# A minibinder against a Suppressor of fused-like protein

The target was a bacterial protein containing a Suppressor of fused-like domain, and the binder was an 88-residue miniprotein.

Target sequence: MAQPDSTDEESWEAWWDDRLVAMVSVLGNHDGQVSHSPVPFEFGYDAGGRADVVHFREHVAGVVYATCELIGCDEQVKNSLGNYELAICHRGTERWGAELISRLAYYTLEAQLEPGSTMDLGPAVRPGSAITAFLFVEFGRFRVRDRAAGLLLCIGITADELAHCRNHRRAEVEAALISKGVYPFTDLERGSVFV

Starting binder: MEEKLEELKKKLEENGFEDAEEIVNALRLYIADPAKAKEAMDKLADKPLQVSKMPSHRLIKSFLKKNGLLKEFIEFMKERAKEKGIFQ

This is the structural model for those sequences.
Amino acid sequence: MAQPDSTDEESWEAWWDDRLVAMVSVLGNHDGQVSHSPVPFEFGYDAGGRADVVHFREHVAGVVYATCELIGCDEQVKNSLGNYELAICHRGTERWGAELISRLAYYTLEAQLEPGSTMDLGPAVRPGSAITAFLFVEFGRFRVRDRAAGLLLCIGITADELAHCRNHRRAEVEAALISKGVYPFTDLERGSVFV
Amino acid sequence: MEEKLEELKKKLEENGFEDAEEIVNALRLYIADPAKAKEAMDKLADKPLQVSKMPSHRLIKSFLKKNGLLKEFIEFMKERAKEKGIFQ
């Protein structure tokens, strides 16, 4: 089950509204649009479902894509933020991250992702891109209905950067991403910050 | 039912769904004969994310729920996906 089983559509809509309001408080106004599949998230991963992804254009010089399905979902494996939505930032018209977080949302129902976690993307890698992994970092912290909640940012990183993170040098990777102007963006065309 | 499907199509088009016709045609096939709708639903499920206006992105689910089709459609979609995986 990718979503709490709810026969009360009104309750589900209220959770959607509440999490959206909370995200607006951190990210600024959304653009009124949602990236979504004809197959809703609550139908499940096996049915081909994908999480709704809301677009925020006021927080960064680009777009923040954020899922809007997970806060309030008791099946999500909580992290230090509580329940959380996944976020990814792109410059320009790139949409790869929206597609990816819409499916990655299901993984959070089975495994814990903390700020500081890393993930090798494996087959999800775009051919030809040096971006082969995610680094997860805290992106926002707030409350929804008196529950701790937050945003977990996915930053696309290279295999070299992943290796540094896993060799106890995550702080160096984060600092380099900031100093080189990459943070908070995923840039599928970039190489390692250590070259 | 055709009248309800045309109403849904209009609402989808008004709210920015690029594939309103394809979505409605797939649902039409499903309502008439689920076995014939599998390929059409596979095509929809494999498409990139669609962009629509809030909160109308829920129109398809609402349609299925209002017409008593939601539970059966979910099971159909799961069986469709499972059948494909069996032949890997």

The target site centered on a strand, V34 to H36, and the loop following it. Nearby lay the aromatic W12, W16 and F43 and the acidic E9, E13, D17 and D52. All structures and binding outcomes here were predicted from computed models, with nothing measured. Each round mutated the parent, the best design up to then.

## Round 1: M54N

For M54N, the model expected binding to stay about level. In this binder loop, methionine had grazed target V34, and asparagine settled against it. The closer contact brought no evident advantage, and the parent was kept.

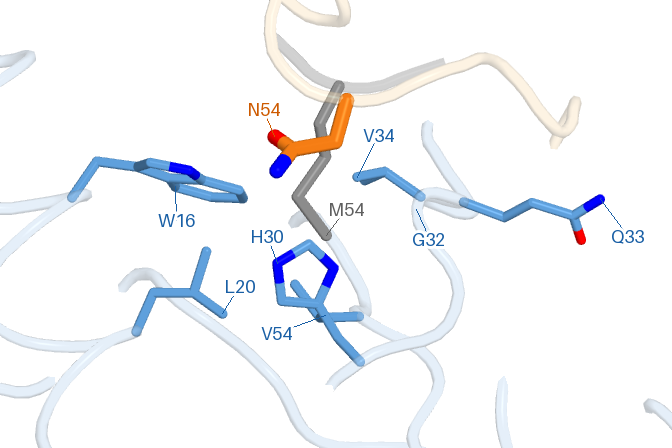
M54N near target V34 and W16, with the old side chain gray, the new one orange and target residues blue. In every panel, a dashed line is a polar contact in that particular model; some don't hold up in repeat predictions, and the text doesn't count them.

## Round 2: L49S

In the L49S variant, predicted recognition of the target was poorer than in the parent. The loop leucine had nestled among target S35, H36, S37, R50, A98, E99 and S102. Serine preserved only the backbone hydrogen bond to E99 and was probably too small and polar to fill the space. Leucine stayed.

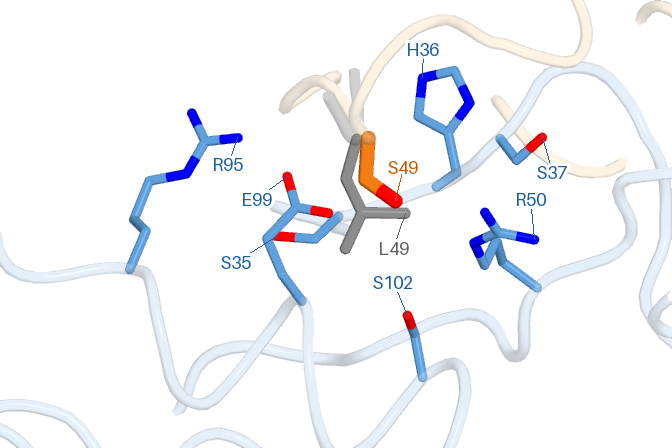
L49S among target S35, H36, R50 and E99.

## Round 3: P48F and K53Q

P48F with K53Q left predicted affinity greatly diminished. Both loop residues had been marginal contacts, the proline with target R50 and E99, the lysine with target G32. The variant could not be placed reliably, so contacts could not explain the loss or assign it to either mutation. Both were dropped.

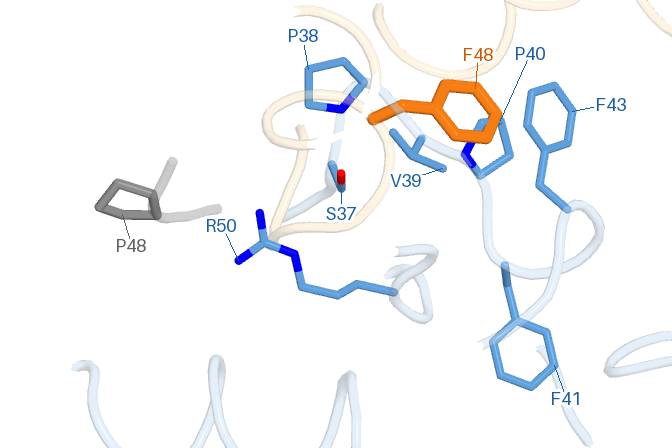
P48F laid onto the parent's pose, near target P38, V39 and R50.

## Round 4: P48L

With P48L, the binder's modeled hold on the target loosened sharply. Again no trustworthy complex emerged, this time from replacing proline alone. Since P48 only brushed the target, its ring may have served to shape the loop carrying binder L49. Proline was retained.

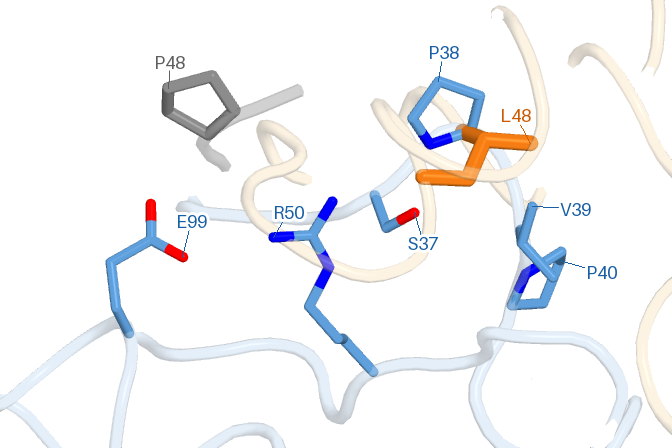
P48L superimposed on the parent's pose, near target R50 and E99.

## Round 5: V51A and A81R

For V51A with A81R, binding was expected to hold roughly steady. On the binder strand, alanine gave up most of valine's packing against target Q33 and H55. In helix 5, R81 traded alanine's contact with target A47 for D46, G48 and a hydrogen bond to the Y45 backbone. The effects may have canceled, or both been small. Neither mutation was adopted.

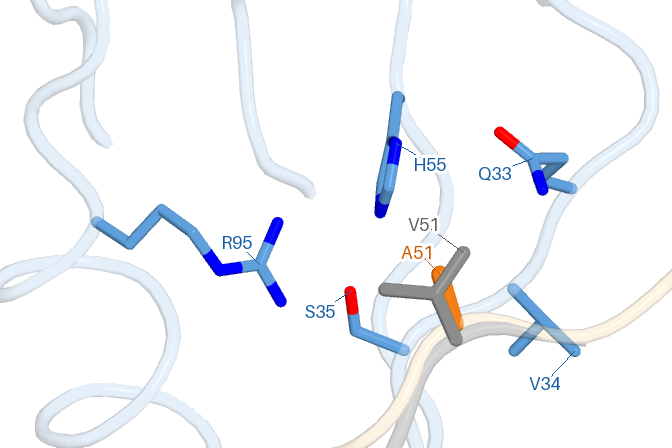
V51A beside target Q33 and H55.

## Round 6: M54S and R58K

In the variant carrying M54S and R58K, computed recognition improved. Serine, like methionine, only skimmed target V34. In helix 4, lysine rested against target E13, where arginine had lightly touched W12 and W16. The backbone of binder S56 also gained a hydrogen bond to target D52. This round alone could not separate the mutations, and both entered the new parent.

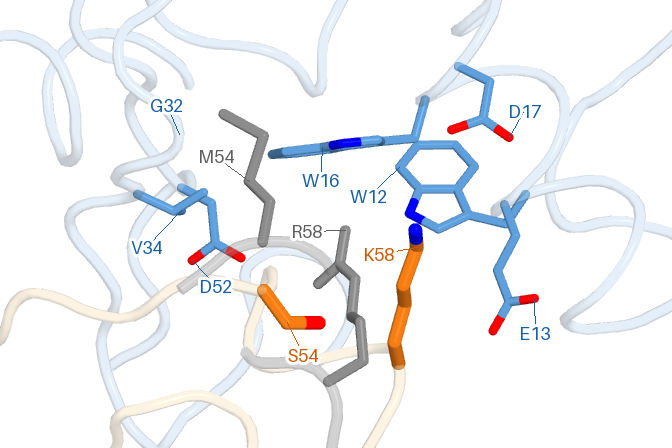
M54S and R58K with target W12, E13, W16, V34 and D52.

## Round 7: S56A

After S56A, predicted affinity stood below the parent's. Alanine still met target H36, but this helix 4 position lost its hydrogen bonds to target D52 and the S37 backbone. The serine hydroxyl likely helped fasten the helix to the target loop, and it was kept.

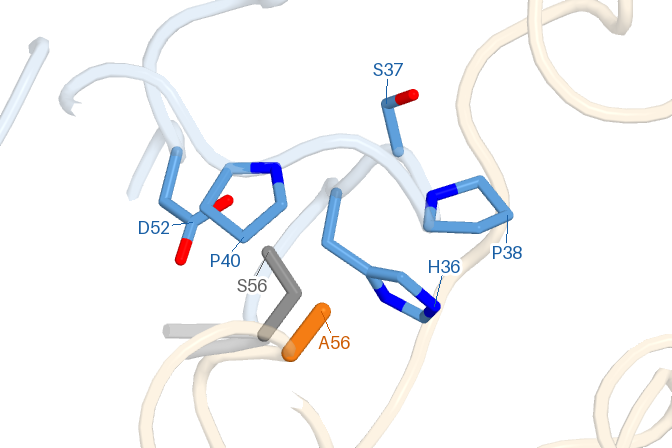
S56A beside target H36, S37 and D52.

## Round 8: R80I

With R80I, the predicted grip on the target loosened. Arginine had reached from helix 5 to hydrogen-bond with the backbone of target A47. Isoleucine, shorter and lacking a side-chain donor, found no lasting partner, and binder M77 lost its packing against target V39. The parent stood.

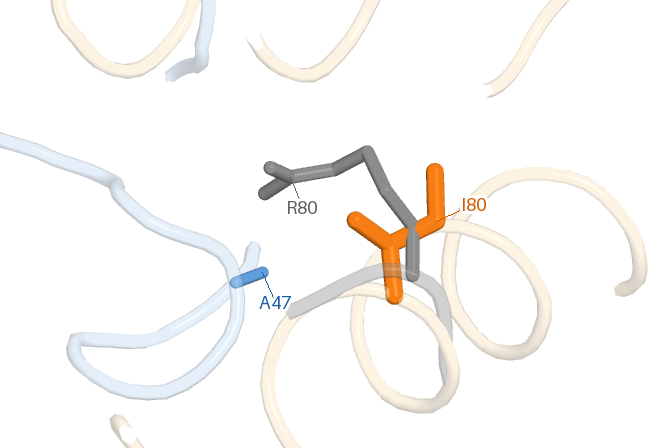
R80I near target A47.

## Round 9: F17S and L49A

For F17S with L49A, the model expected binding to fall steeply. Serine lost the loop phenylalanine's contact with target H36, while alanine kept only a trace of leucine's packing. Hydrogen bonds from binder Q50 and S56 to target H36 and S37 also disappeared. Removing both bulky groups plausibly left this stretch poorly supported, though their shares were unresolved. The pair was discarded.

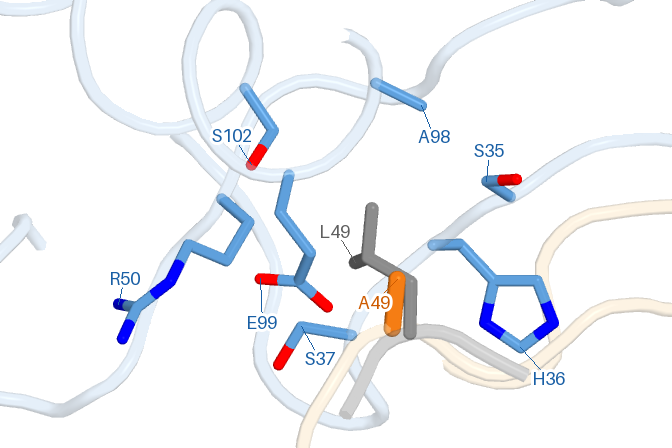
L49A among target H36, R50 and E99.

## Round 10: K58R

In the K58R variant, modeled recognition surpassed the parent's. The restored arginine hydrogen-bonded to the backbone of target E13 and formed a salt bridge with D17, whereas lysine had simply leaned on E13. Its broad guanidinium group apparently served both partners at once.

This new parent differed from the start only by M54S, which isolated that serine as beneficial, although its faint contact with target V34 did not explain why.

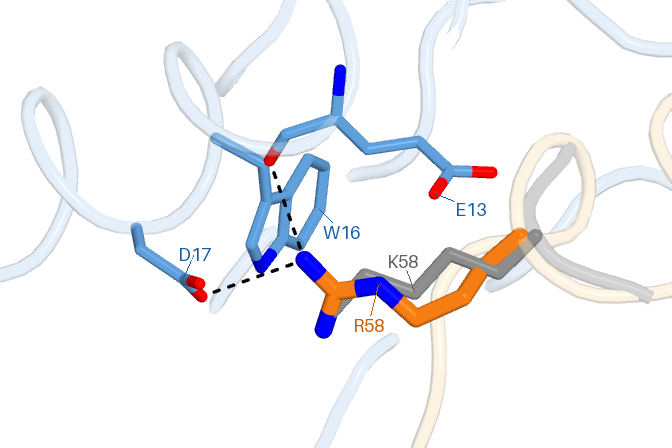
K58R with target E13, W16 and D17.

## Round 11: S56V

S56V left computed affinity far below the parent's. Valine lay against target H36 but, like alanine, forfeited the hydrogen bonds to S37 and D52. Binder H57 shifted away from target W16, and binder D19 lost a hydrogen bond to H36. A branched side chain may have added crowding to the loss of the hydroxyl. Serine remained.

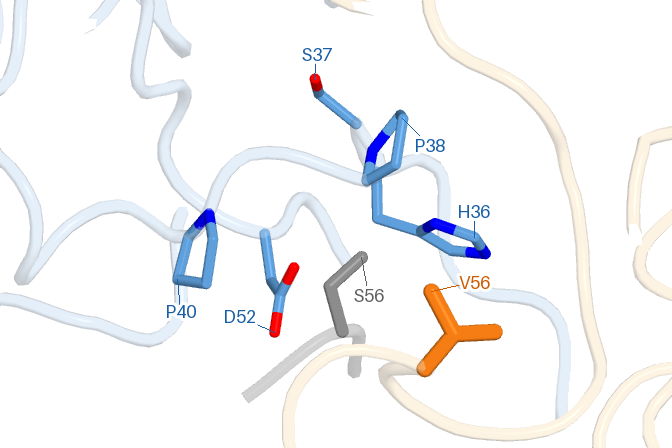
S56V beside target H36, S37 and D52.

## Round 12: L49E and L64R

With L49E and L64R, the predicted hold weakened drastically. One leucine had filled the space beside the target strand, and the other, in helix 4, had covered target F43. Charges would be costly to bury in either place, but without a dependable bound structure this remained conjecture. Neither mutation was carried forward.

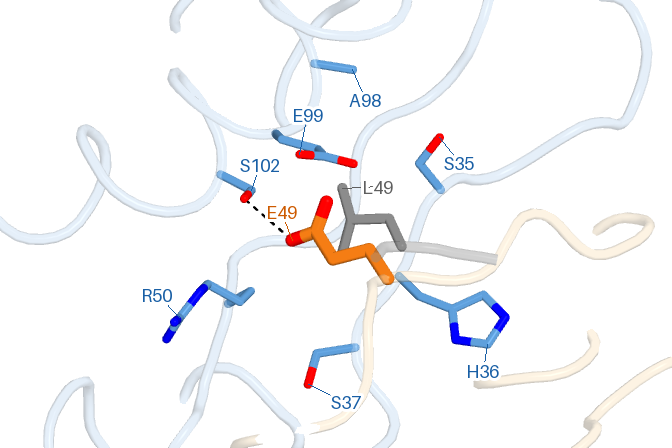
L49E with target S35, H36, R50 and E99.

## Round 13: F17V

For F17V, binding was expected to drop sharply. Valine lost the contact with target H36, as did binder D19, and binder L44 left target P38. New contacts from binder P55 and S56 to H36 did not compensate. Hydrophobicity alone seemed insufficient without the ring's reach, and phenylalanine stayed.

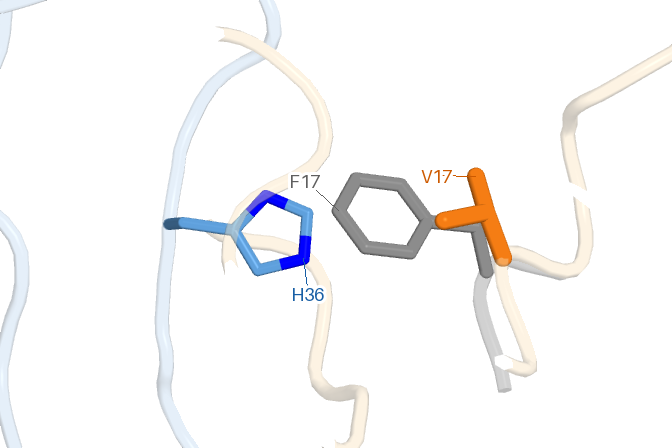
F17V near target H36.

## Round 14: R58V

In the R58V variant, predicted recognition declined. Valine sat against target W12 and E13 but could supply neither the hydrogen bond to E13 nor the salt bridge to D17. As with lysine, packing appeared a poor substitute for these polar links. Arginine was retained.

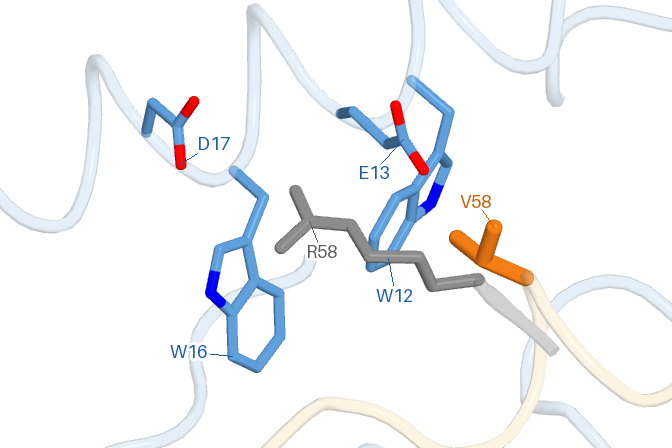
R58V with target W12, E13 and D17.

## Round 15: F17H and H57R

After F17H and H57R, modeled affinity was much diminished. Binder H17 still met target H36, while R57 exchanged target W12 and W16 for P40 and salt bridges with E42, D52 and E69. Meanwhile, binder D19, Q50 and S56 lost hydrogen bonds to target H36 and S37. Those losses may have outweighed the new charge pairs, but neither mutation was tested alone. Both were dropped.

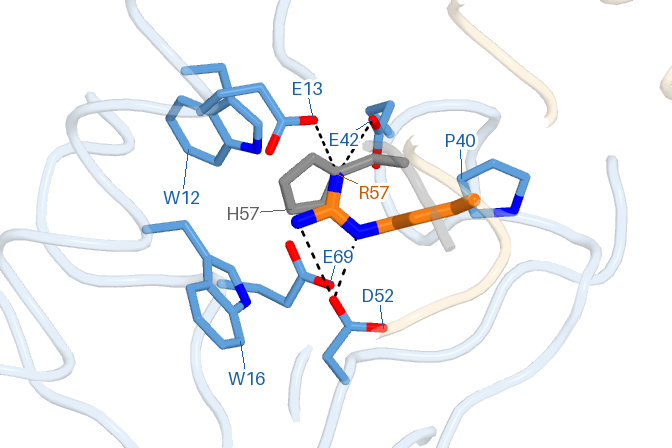
H57R among target W12, W16, E42, D52 and E69.

## Round 16: E18D and L29E

With E18D and L29E, the binder's predicted hold tightened. Neither position, in a loop and helix 2 respectively, made a persistent target contact before or after. Binder R58 gained packing against target E13, but the contacts offered no clear explanation or way to divide the credit. Both mutations passed into the parent.

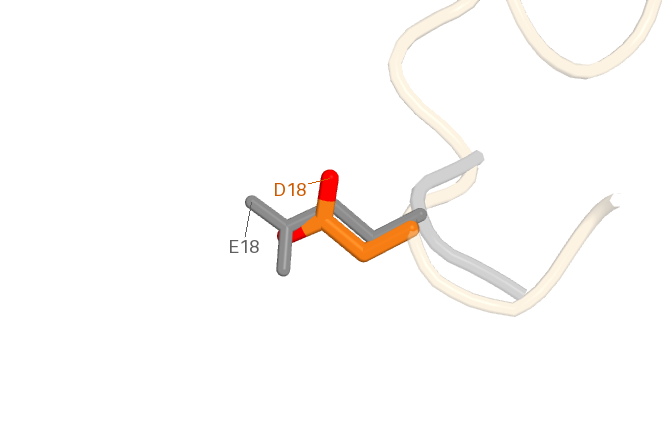
E18D, with no target residue close enough to draw.

## Round 17: F17S and S52V

For F17S with S52V, the model expected a large fall in binding. Binder S17 again failed to engage target H36. On the binder strand, V52 kept its backbone pairing with target V34 and added packing there, but lost serine's hydrogen bond to H36. Binder D19, Q50 and S56 also lost hydrogen bonds. The network around H36 apparently frayed, though the part played by S52V was not isolated. The parent was kept.

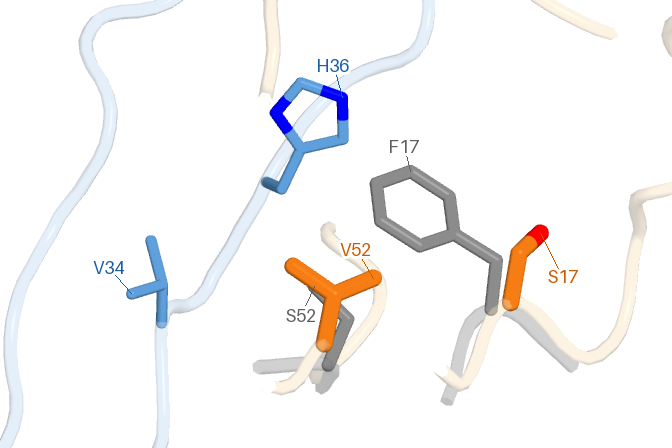
S52V and F17S with target V34 and H36.

## The final design: E18D, L29E and M54S

The best design came from round 16 and was predicted to bind far better than the start, with a confidently modeled interface. None of its mutations made more than a glancing contact, suggesting indirect effects.

Final binder: MEEKLEELKKKLEENGFDDAEEIVNALREYIADPAKAKEAMDKLADKPLQVSKSPSHRLIKSFLKKNGLLKEFIEFMKERAKEKGIFQ

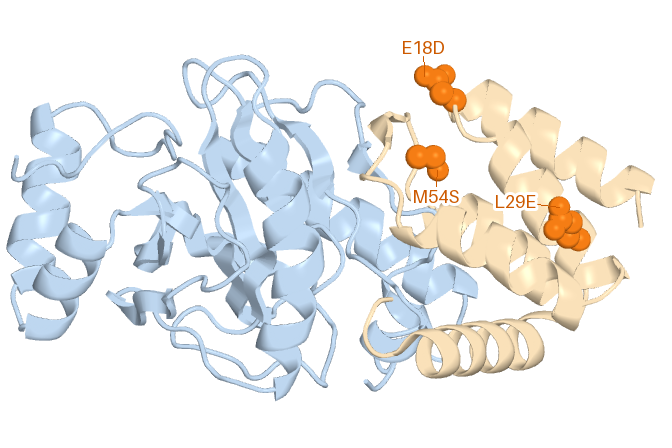
The final complex, with the target pale blue, the binder pale orange and the side chains changed by E18D, L29E and M54S as orange spheres.

## What the target wants from a binder

The predictions favored a binder that enclosed the target strand around H36. Binder Q50 and S52 paired with its backbone, supported by a large aromatic ring at 17, a bulky aliphatic group at 49 and a small hydroxyl side chain at 56. Proline at 48 and serine at 54 were preferred, perhaps for loop shape.

Farther out, the models favored arginine at binder 58, facing target E13 and D17, and at 80, reaching the backbone of target A47. Hydrophobic binder residues L64, L70, F73 and I74 surrounded target F43, though none was tested alone.

The predictions argued against shrinking binder F17 or L49, putting bulky residues in place of P48, or replacing S56, R58 or R80 with nonpolar groups. New salt bridges brought no net predicted gain when hydrogen bonds to target H36 and S37 were lost alongside them.